# Changing a nanobody's interface with a Xanthomonas lectin

Target lectin (possibly a single domain): MTNNAMGQLLDAAAHTGAAGVRVVAGVVGADGAVRNGAGYAVAHVSTGHYLVSFQPPFQALDGVSVTQIYPGDGSTCDNAVIIRLDAGQVLLKTGDGGGNQSDRDFSFVAIGQGGALA

Starting nanobody: QVQLQESGGGLVQAGGSLRLSCTTSGFTLPIVMVSWFRQAPGEEREFVGAIDLDLDLLYYADSVKGRFTISRDNAKNTFYLQMNSLKTEDTAVYYCAASVPTRYRGVYPPYWGQGTQVTVSS

Backbone model:
Amino acid sequence: MTNNAMGQLLDAAAHTGAAGVRVVAGVVGADGAVRNGAGYAVAHVSTGHYLVSFQPPFQALDGVSVTQIYPGDGSTCDNAVIIRLDAGQVLLKTGDGGGNQSDRDFSFVAIGQGGALA
Amino acid sequence: QVQLQESGGGLVQAGGSLRLSCTTSGFTLPIVMVSWFRQAPGEEREFVGAIDLDLDLLYYADSVKGRFTISRDNAKNTFYLQMNSLKTEDTAVYYCAASVPTRYRGVYPPYWGQGTQVTVSS
Repeated sequence: MTNNAMGQLLDAAAHTGAAGVRVVAGVVGADGAVRNGAGYAVAHVSTGHYLVSFQPPFQALDGVSVTQIYPGDGSTCDNAVIIRLDAGQVLLKTGDGGGNQSDRDFSFVAIGQGGALA
Repeated sequence: QVQLQESGGGLVQAGGSLRLSCTTSGFTLPIVMVSWFRQAPGEEREFVGAIDLDLDLLYYADSVKGRFTISRDNAKNTFYLQMNSLKTEDTAVYYCAASVPTRYRGVYPPYWGQGTQVTVSS
């Protein structure tokens, strides 16, 4: 398993990028429209609720950060909250400074491991 | 053991309809979301739609809105994807996925079924 097997392993890793760190990032409009970024879809059906689905799903998700983009008259109390997440999806809600559900533009970054699904 | 099993796939002509089923069993934590994904040959697996069981909300990809409908049986262990007005572009292996709450055990991958083939001919 010496030089030949090691060389094949290194070539495979170099050519496929398998199991490497994968980033999916984007900007999503208050209406659910994808404004920036690729590798995800957004569904928006109820006020302040957005389902971000990764395409393809991560093999393993290490973390997600979501931040609302200032709507012009908001406050630092405006907030986005992750309701649930897994390697395939992030469900989040957005709100105003009073804690009411409200549609908001938001930005997100998801980091994890890429690869084929099981 | 946790299981998801899809069924109902097959060959159908464009414009036709097909109903897929996803049966869940063996879960020790509550299922909070069931999602449908699909994967065409040579493509990445993509989102089709989801039902959030806590919020009682339905989500659909733009490409299937108005044509596909997700529902659940009375026993709450079978989920359906009703596919109407099928197009050749809908040809894919369809997968269901079940999500459980992250707050109990941290972040888990969703549980996946094995997939069912849908082929839409022109």

The site spanned lectin strands carrying H49, L51, R84, D86 and Q89, and their adjoining loops. Nanobody framework residues F37, R45, F47 and W112 met the region around lectin Q55 to P57. In CDR2, D52 and D54 paired with lectin R84, while CDR3 lay along lectin L85 to A87.

Numbering is sequential along each chain and follows no antibody scheme. All structures and binding effects here were computed rather than measured, so they may be mistaken.

## M33P, L58F, Y59Q and Y108R

The candidate combining M33P, L58F, Y59Q and Y108R ranked far worse than the starting baseline. M33 in CDR1 had rested on lectin L51, and Y59 in CDR2 on lectin A43, L51 and L91; the other positions only grazed the target. No reliable complex emerged, perhaps because this hydrophobic cover was disturbed.

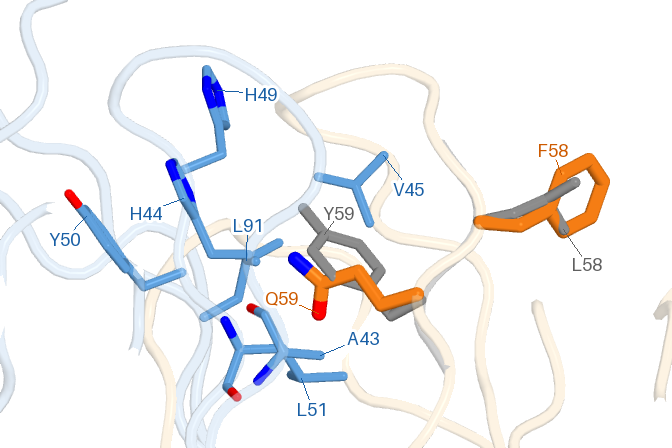
Y59Q and L58F are overlaid on the earlier pose near lectin A43, V45 and L51, with old side chains gray, new ones orange and target residues blue. Only one of the repeated predictions is pictured each time, with dashes for its possible hydrogen bonds; only those that persist from model to model count as bonds in the text.

## S35Q

S35Q alone was predicted to bind far worse. The small CDR1 serine had hydrogen-bonded to lectin Q89, whereas the glutamine candidate could not be placed with confidence. Glutamine can also form hydrogen bonds, so its length was the likelier problem.

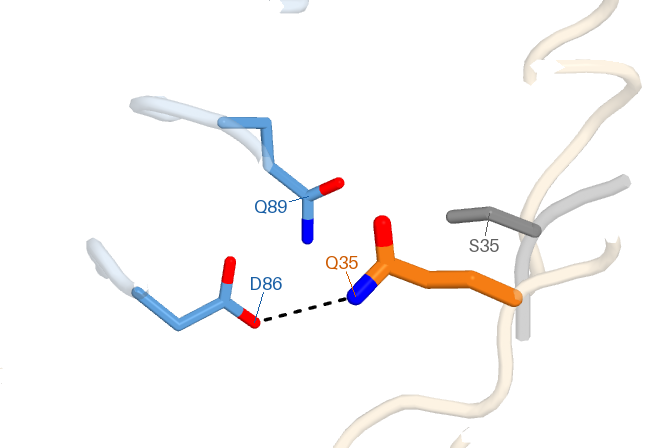
S35Q is shown beside lectin D86 and Q89.

## V32I

With V32I, the nanobody ranked worse. This CDR1 valine had leaned against lectin R84, and adding a methylene group left the binding orientation uncertain, suggesting little spare room.

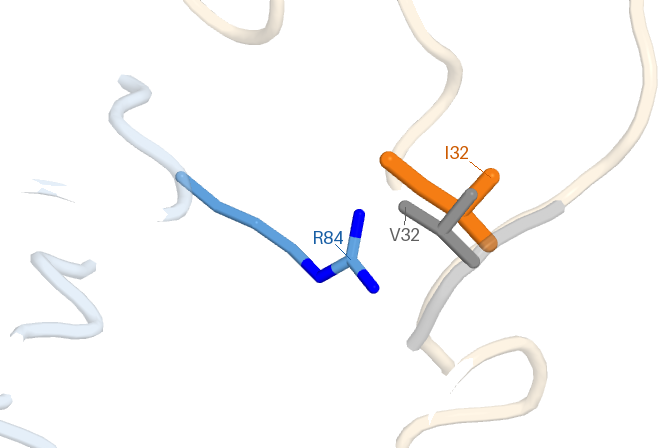
V32I is shown next to lectin R84.

## L55F

L55F ranked better and became the baseline. In CDR2, leucine had only brushed lectin H49, I83, R84 and L91. Phenylalanine settled against H49, I83 and L91 of that patch, and nanobody Y59 gained contact with lectin V45. The broad ring probably covered nonpolar surface that leucine could scarcely reach.

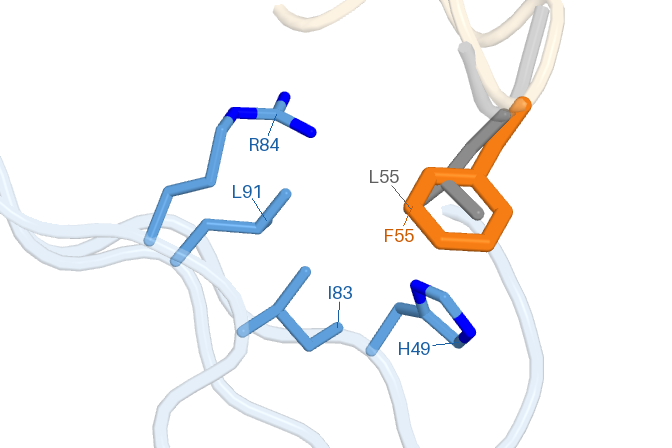
L55F appears among lectin H49, I83, R84 and L91.

## M33L, F55L, L58T and P110H

Together, M33L, F55L, L58T and P110H ranked far worse. They removed the new ring and altered the residues touching lectin L51 (M33) and D86 (P110, in CDR3), leaving no dependable pose. The starting design had docked with L55, so that reversal was probably not the whole cause.

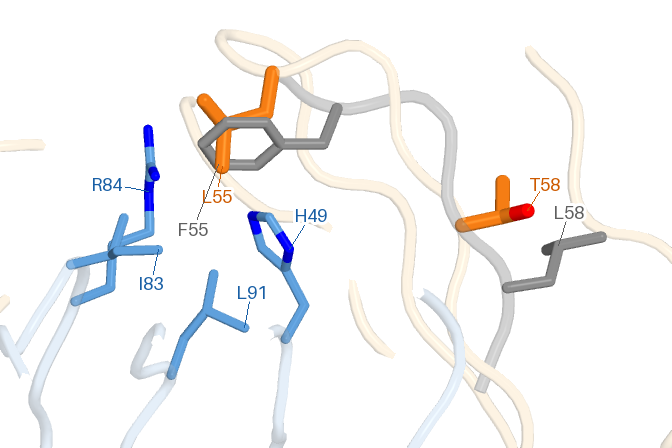
F55L and L58T are drawn with lectin H49, I83, R84 and L91.

## P30S

P30S left the ranking about the same and was not kept. Neither proline nor serine made lasting contact with the lectin from this CDR1 position, consistent with the neutral result.

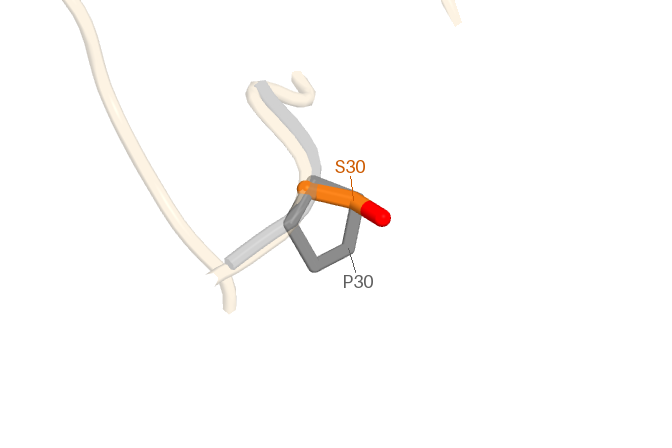
P30S is shown with no lectin residue close enough to draw.

## S35R

Predicted binding was far worse with S35R. Serine's hydrogen bond to lectin Q89 gave way to an unresolved interface. Although arginine might in principle pair with nearby lectin D86, it seemed, like glutamine, too long for this position.

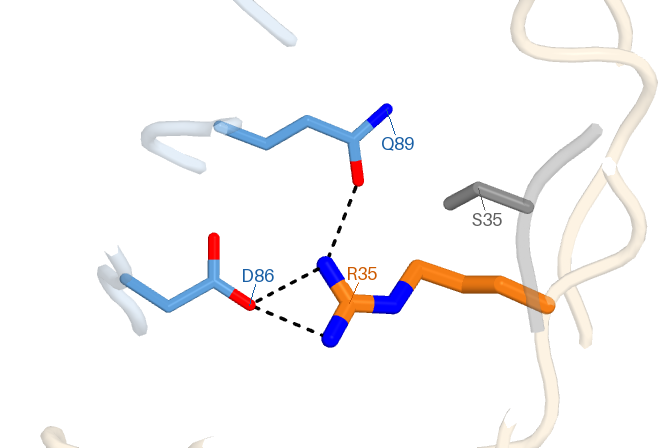
S35R appears with lectin D86 and Q89.

## M33D, S35N, Y59F and P110A

The set M33D, S35N, Y59F and P110A ranked far worse. It put a charge where M33 had met lectin L51, enlarged S35, removed the Y59 hydroxyl and trimmed the residue against lectin D86. Burying a carboxylate is costly, but without a trustworthy complex no single change could be blamed.

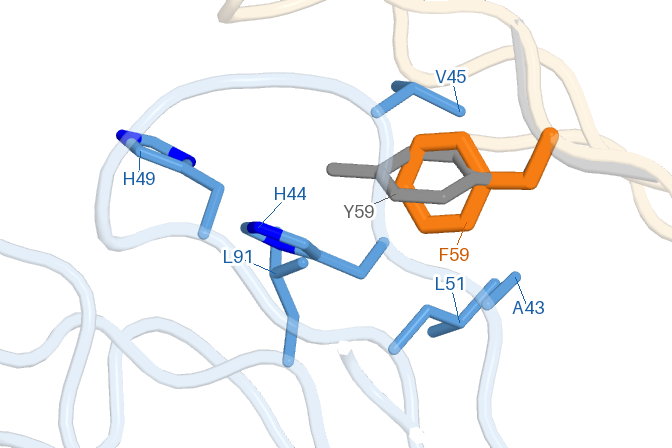
Y59F is overlaid on the earlier pose near lectin A43, V45 and L51.

## S35H, A50V, G106R and V107M

A candidate carrying S35H, A50V, G106R and V107M was predicted to bind far worse. A50 in CDR2 had skimmed lectin L51 and Q89, while in CDR3, G106 had grazed lectin L85 and D86, and V107 had contacted lectin L61 and L85. Every replacement was larger, so crowding may explain why no clear pose remained.

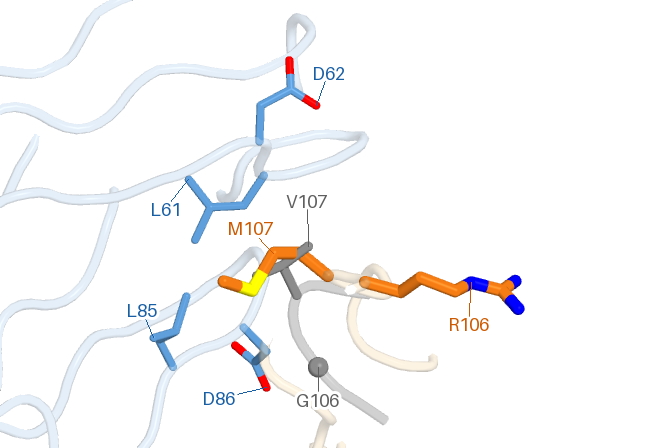
V107M and G106R are shown with lectin L61, D62, L85 and D86.

## V32A, S35T, L57F and P109V

Combining V32A, S35T, L57F and P109V ranked better, and all four entered the baseline. A32 still touched lectin R84. T35 kept the hydrogen bond to lectin Q89 and added packing against it, plausibly because threonine offers a methyl group without extending the hydroxyl's reach. F57 in CDR2 covered lectin V45, S46 and H49, as leucine had.

CDR3 also rearranged. V109 gave up proline's contact with lectin A87 and only brushed lectin D86. Nanobody G106 and Y108 formed backbone hydrogen bonds with the backbone of lectin L85, and Y108 came to rest on lectin R84. Hydrogen bonds from nanobody T102 to lectin L85 and from Y108 to lectin A87 were lost. The gain could not be assigned to any one change.

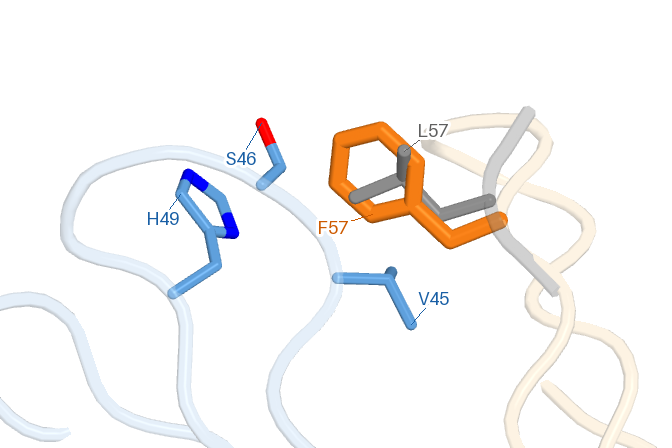
L57F is drawn beside lectin V45, S46 and H49.

## G106Q

The single change G106Q ranked far worse. Glycine's backbone hydrogen bond with lectin L85 disappeared, and glutamine made only glancing contact with lectin R84. Glycine permits close approaches and unusual backbone angles, either of which this loop may have needed.

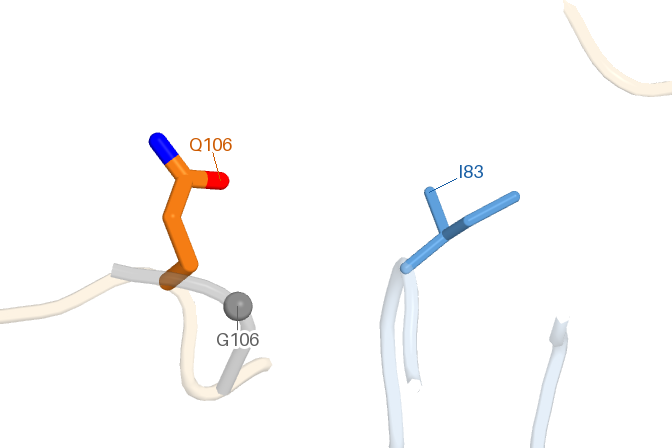
G106Q is shown with lectin I83.

## P110L

P110L was predicted to bind better and was carried forward. Leucine lay against lectin D86, as proline had, while packing on lectin Q89 passed from nanobody T35 to M33. Releasing proline's constraint may have let CDR3 settle, though the contacts did not clearly explain the gain.

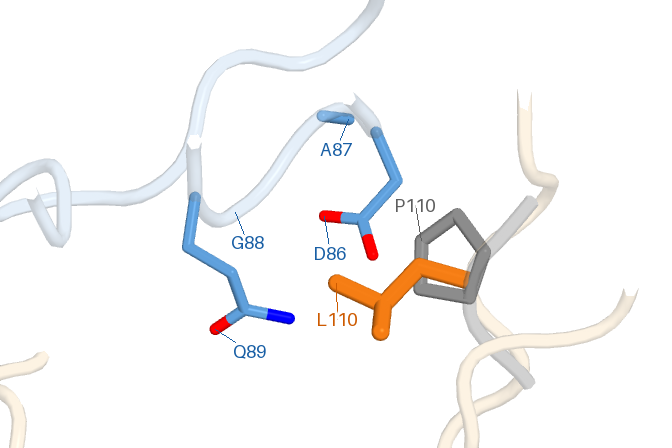
P110L appears alongside lectin D86, A87, G88 and Q89.

## M33Q, F57N, Y59V and S99Y

With M33Q, F57N, Y59V and S99Y, the candidate ranked far worse. It removed the rings over lectin V45 and its neighbors, made position 33 more polar, and put a bulky ring where CDR3's S99 had hydrogen-bonded to lectin D86 and Q89. Lost packing or crowding could each account for its uncertain placement.

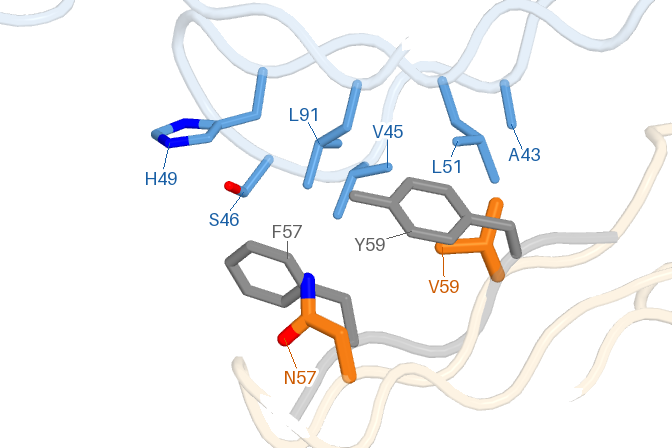
Y59V and F57N are drawn with lectin A43, V45, H49 and L51.

## Y59D, G106Y, V107Y and L110V

Y59D, G106Y, V107Y and L110V together gave far worse predicted binding. Aspartate seemed a poor match for lectin A43, V45 and L51, the nonpolar partners of Y59. The new tyrosines may also have crowded lectin L85, while valine shortened the side chain at lectin D86. No credible complex was available to separate these effects.

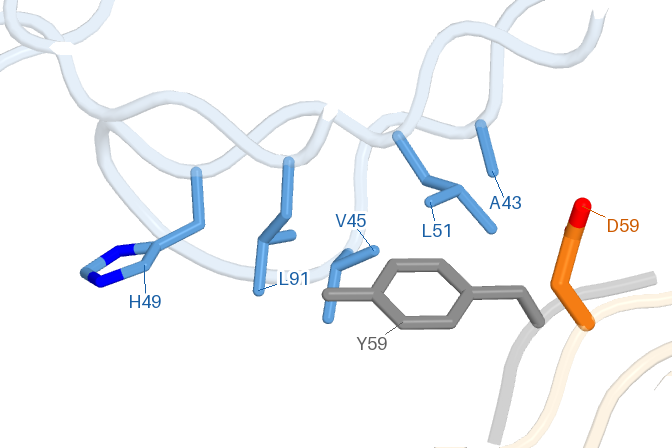
Y59D is shown near lectin A43, V45 and L51.

## D54E

D54E ranked about the same, so the baseline retained aspartate. Both CDR2 side chains formed a salt bridge with lectin R84, suggesting that charge mattered more here than exact length.

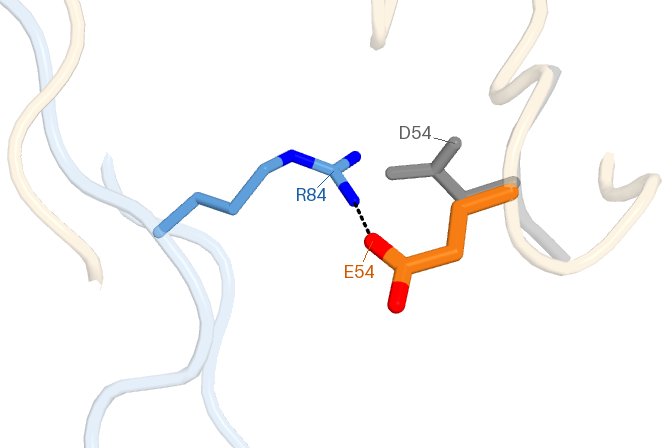
D54E appears beside lectin R84.

## D52G, L58I, V107T and Y108W

The combination of D52G, L58I, V107T and Y108W ranked far worse. It removed an acidic partner of lectin R84, added polarity against lectin L85 and enlarged Y108, which had contacted both. Position 58 had been peripheral, making the other changes likelier reasons for the lack of a settled pose.

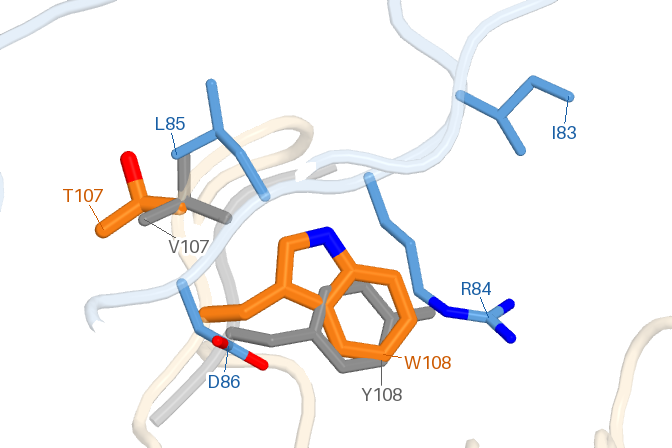
Y108W and V107T are shown with lectin I83, R84, L85 and D86.

## M33E, D54K, G106F and Y108H

The nanobody bearing M33E, D54K, G106F and Y108H was predicted to bind far worse. Lysine could repel lectin R84, glutamate brought charge toward lectin L51, and both CDR3 residues bonded to the lectin L85 backbone were replaced. No convincing complex formed, and the individual contributions remained unknown.

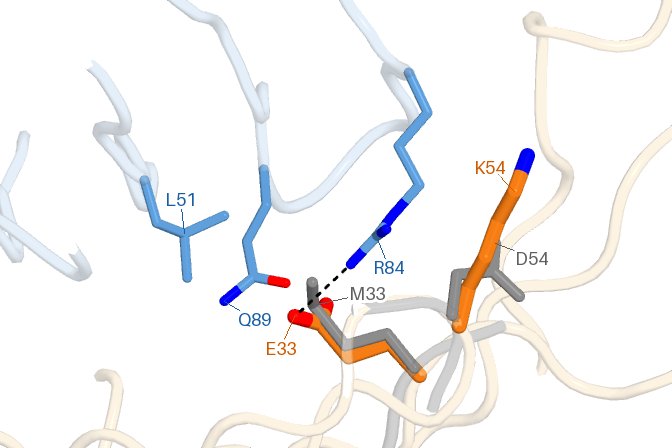
M33E and D54K are drawn with lectin L51, R84 and Q89.

## The resulting design

The best design carried V32A, S35T, L55F, L57F, P109V and P110L. It ranked far better than the start and had a confidently predicted interface.

Final nanobody: QVQLQESGGGLVQAGGSLRLSCTTSGFTLPIAMVTWFRQAPGEEREFVGAIDLDFDFLYYADSVKGRFTISRDNAKNTFYLQMNSLKTEDTAVYYCAASVPTRYRGVYVLYWGQGTQVTVSS

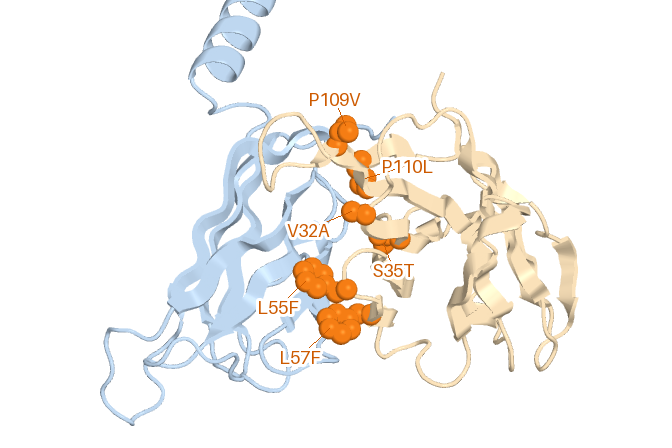
The whole complex shows the lectin in pale blue and the nanobody in pale orange, with changed side chains as orange spheres.

## What this lectin wanted from a binder

The predictions favored aromatic residues at nanobody positions 55, 57 and 59, with methionine at 33, over the lectin surface around V45, H49, L51 and L91. Of these, only F55 was tested alone. Acidic residues at 52 and 54 complemented lectin R84, with either acid serving at 54. Small hydroxyl side chains at 35 and 99 suited lectin Q89.

In CDR3, the favored arrangement had G106 and Y108 bonded to the lectin L85 backbone, and leucine at 110. The framework contacts around lectin Q55 to P57 persisted, but those nanobody residues were never varied.

Single changes argued against long side chains at 35, extra bulk at 32 and replacing G106. Less directly, the combined changes cautioned against placing charge on the nonpolar patch or removing the acids facing lectin R84.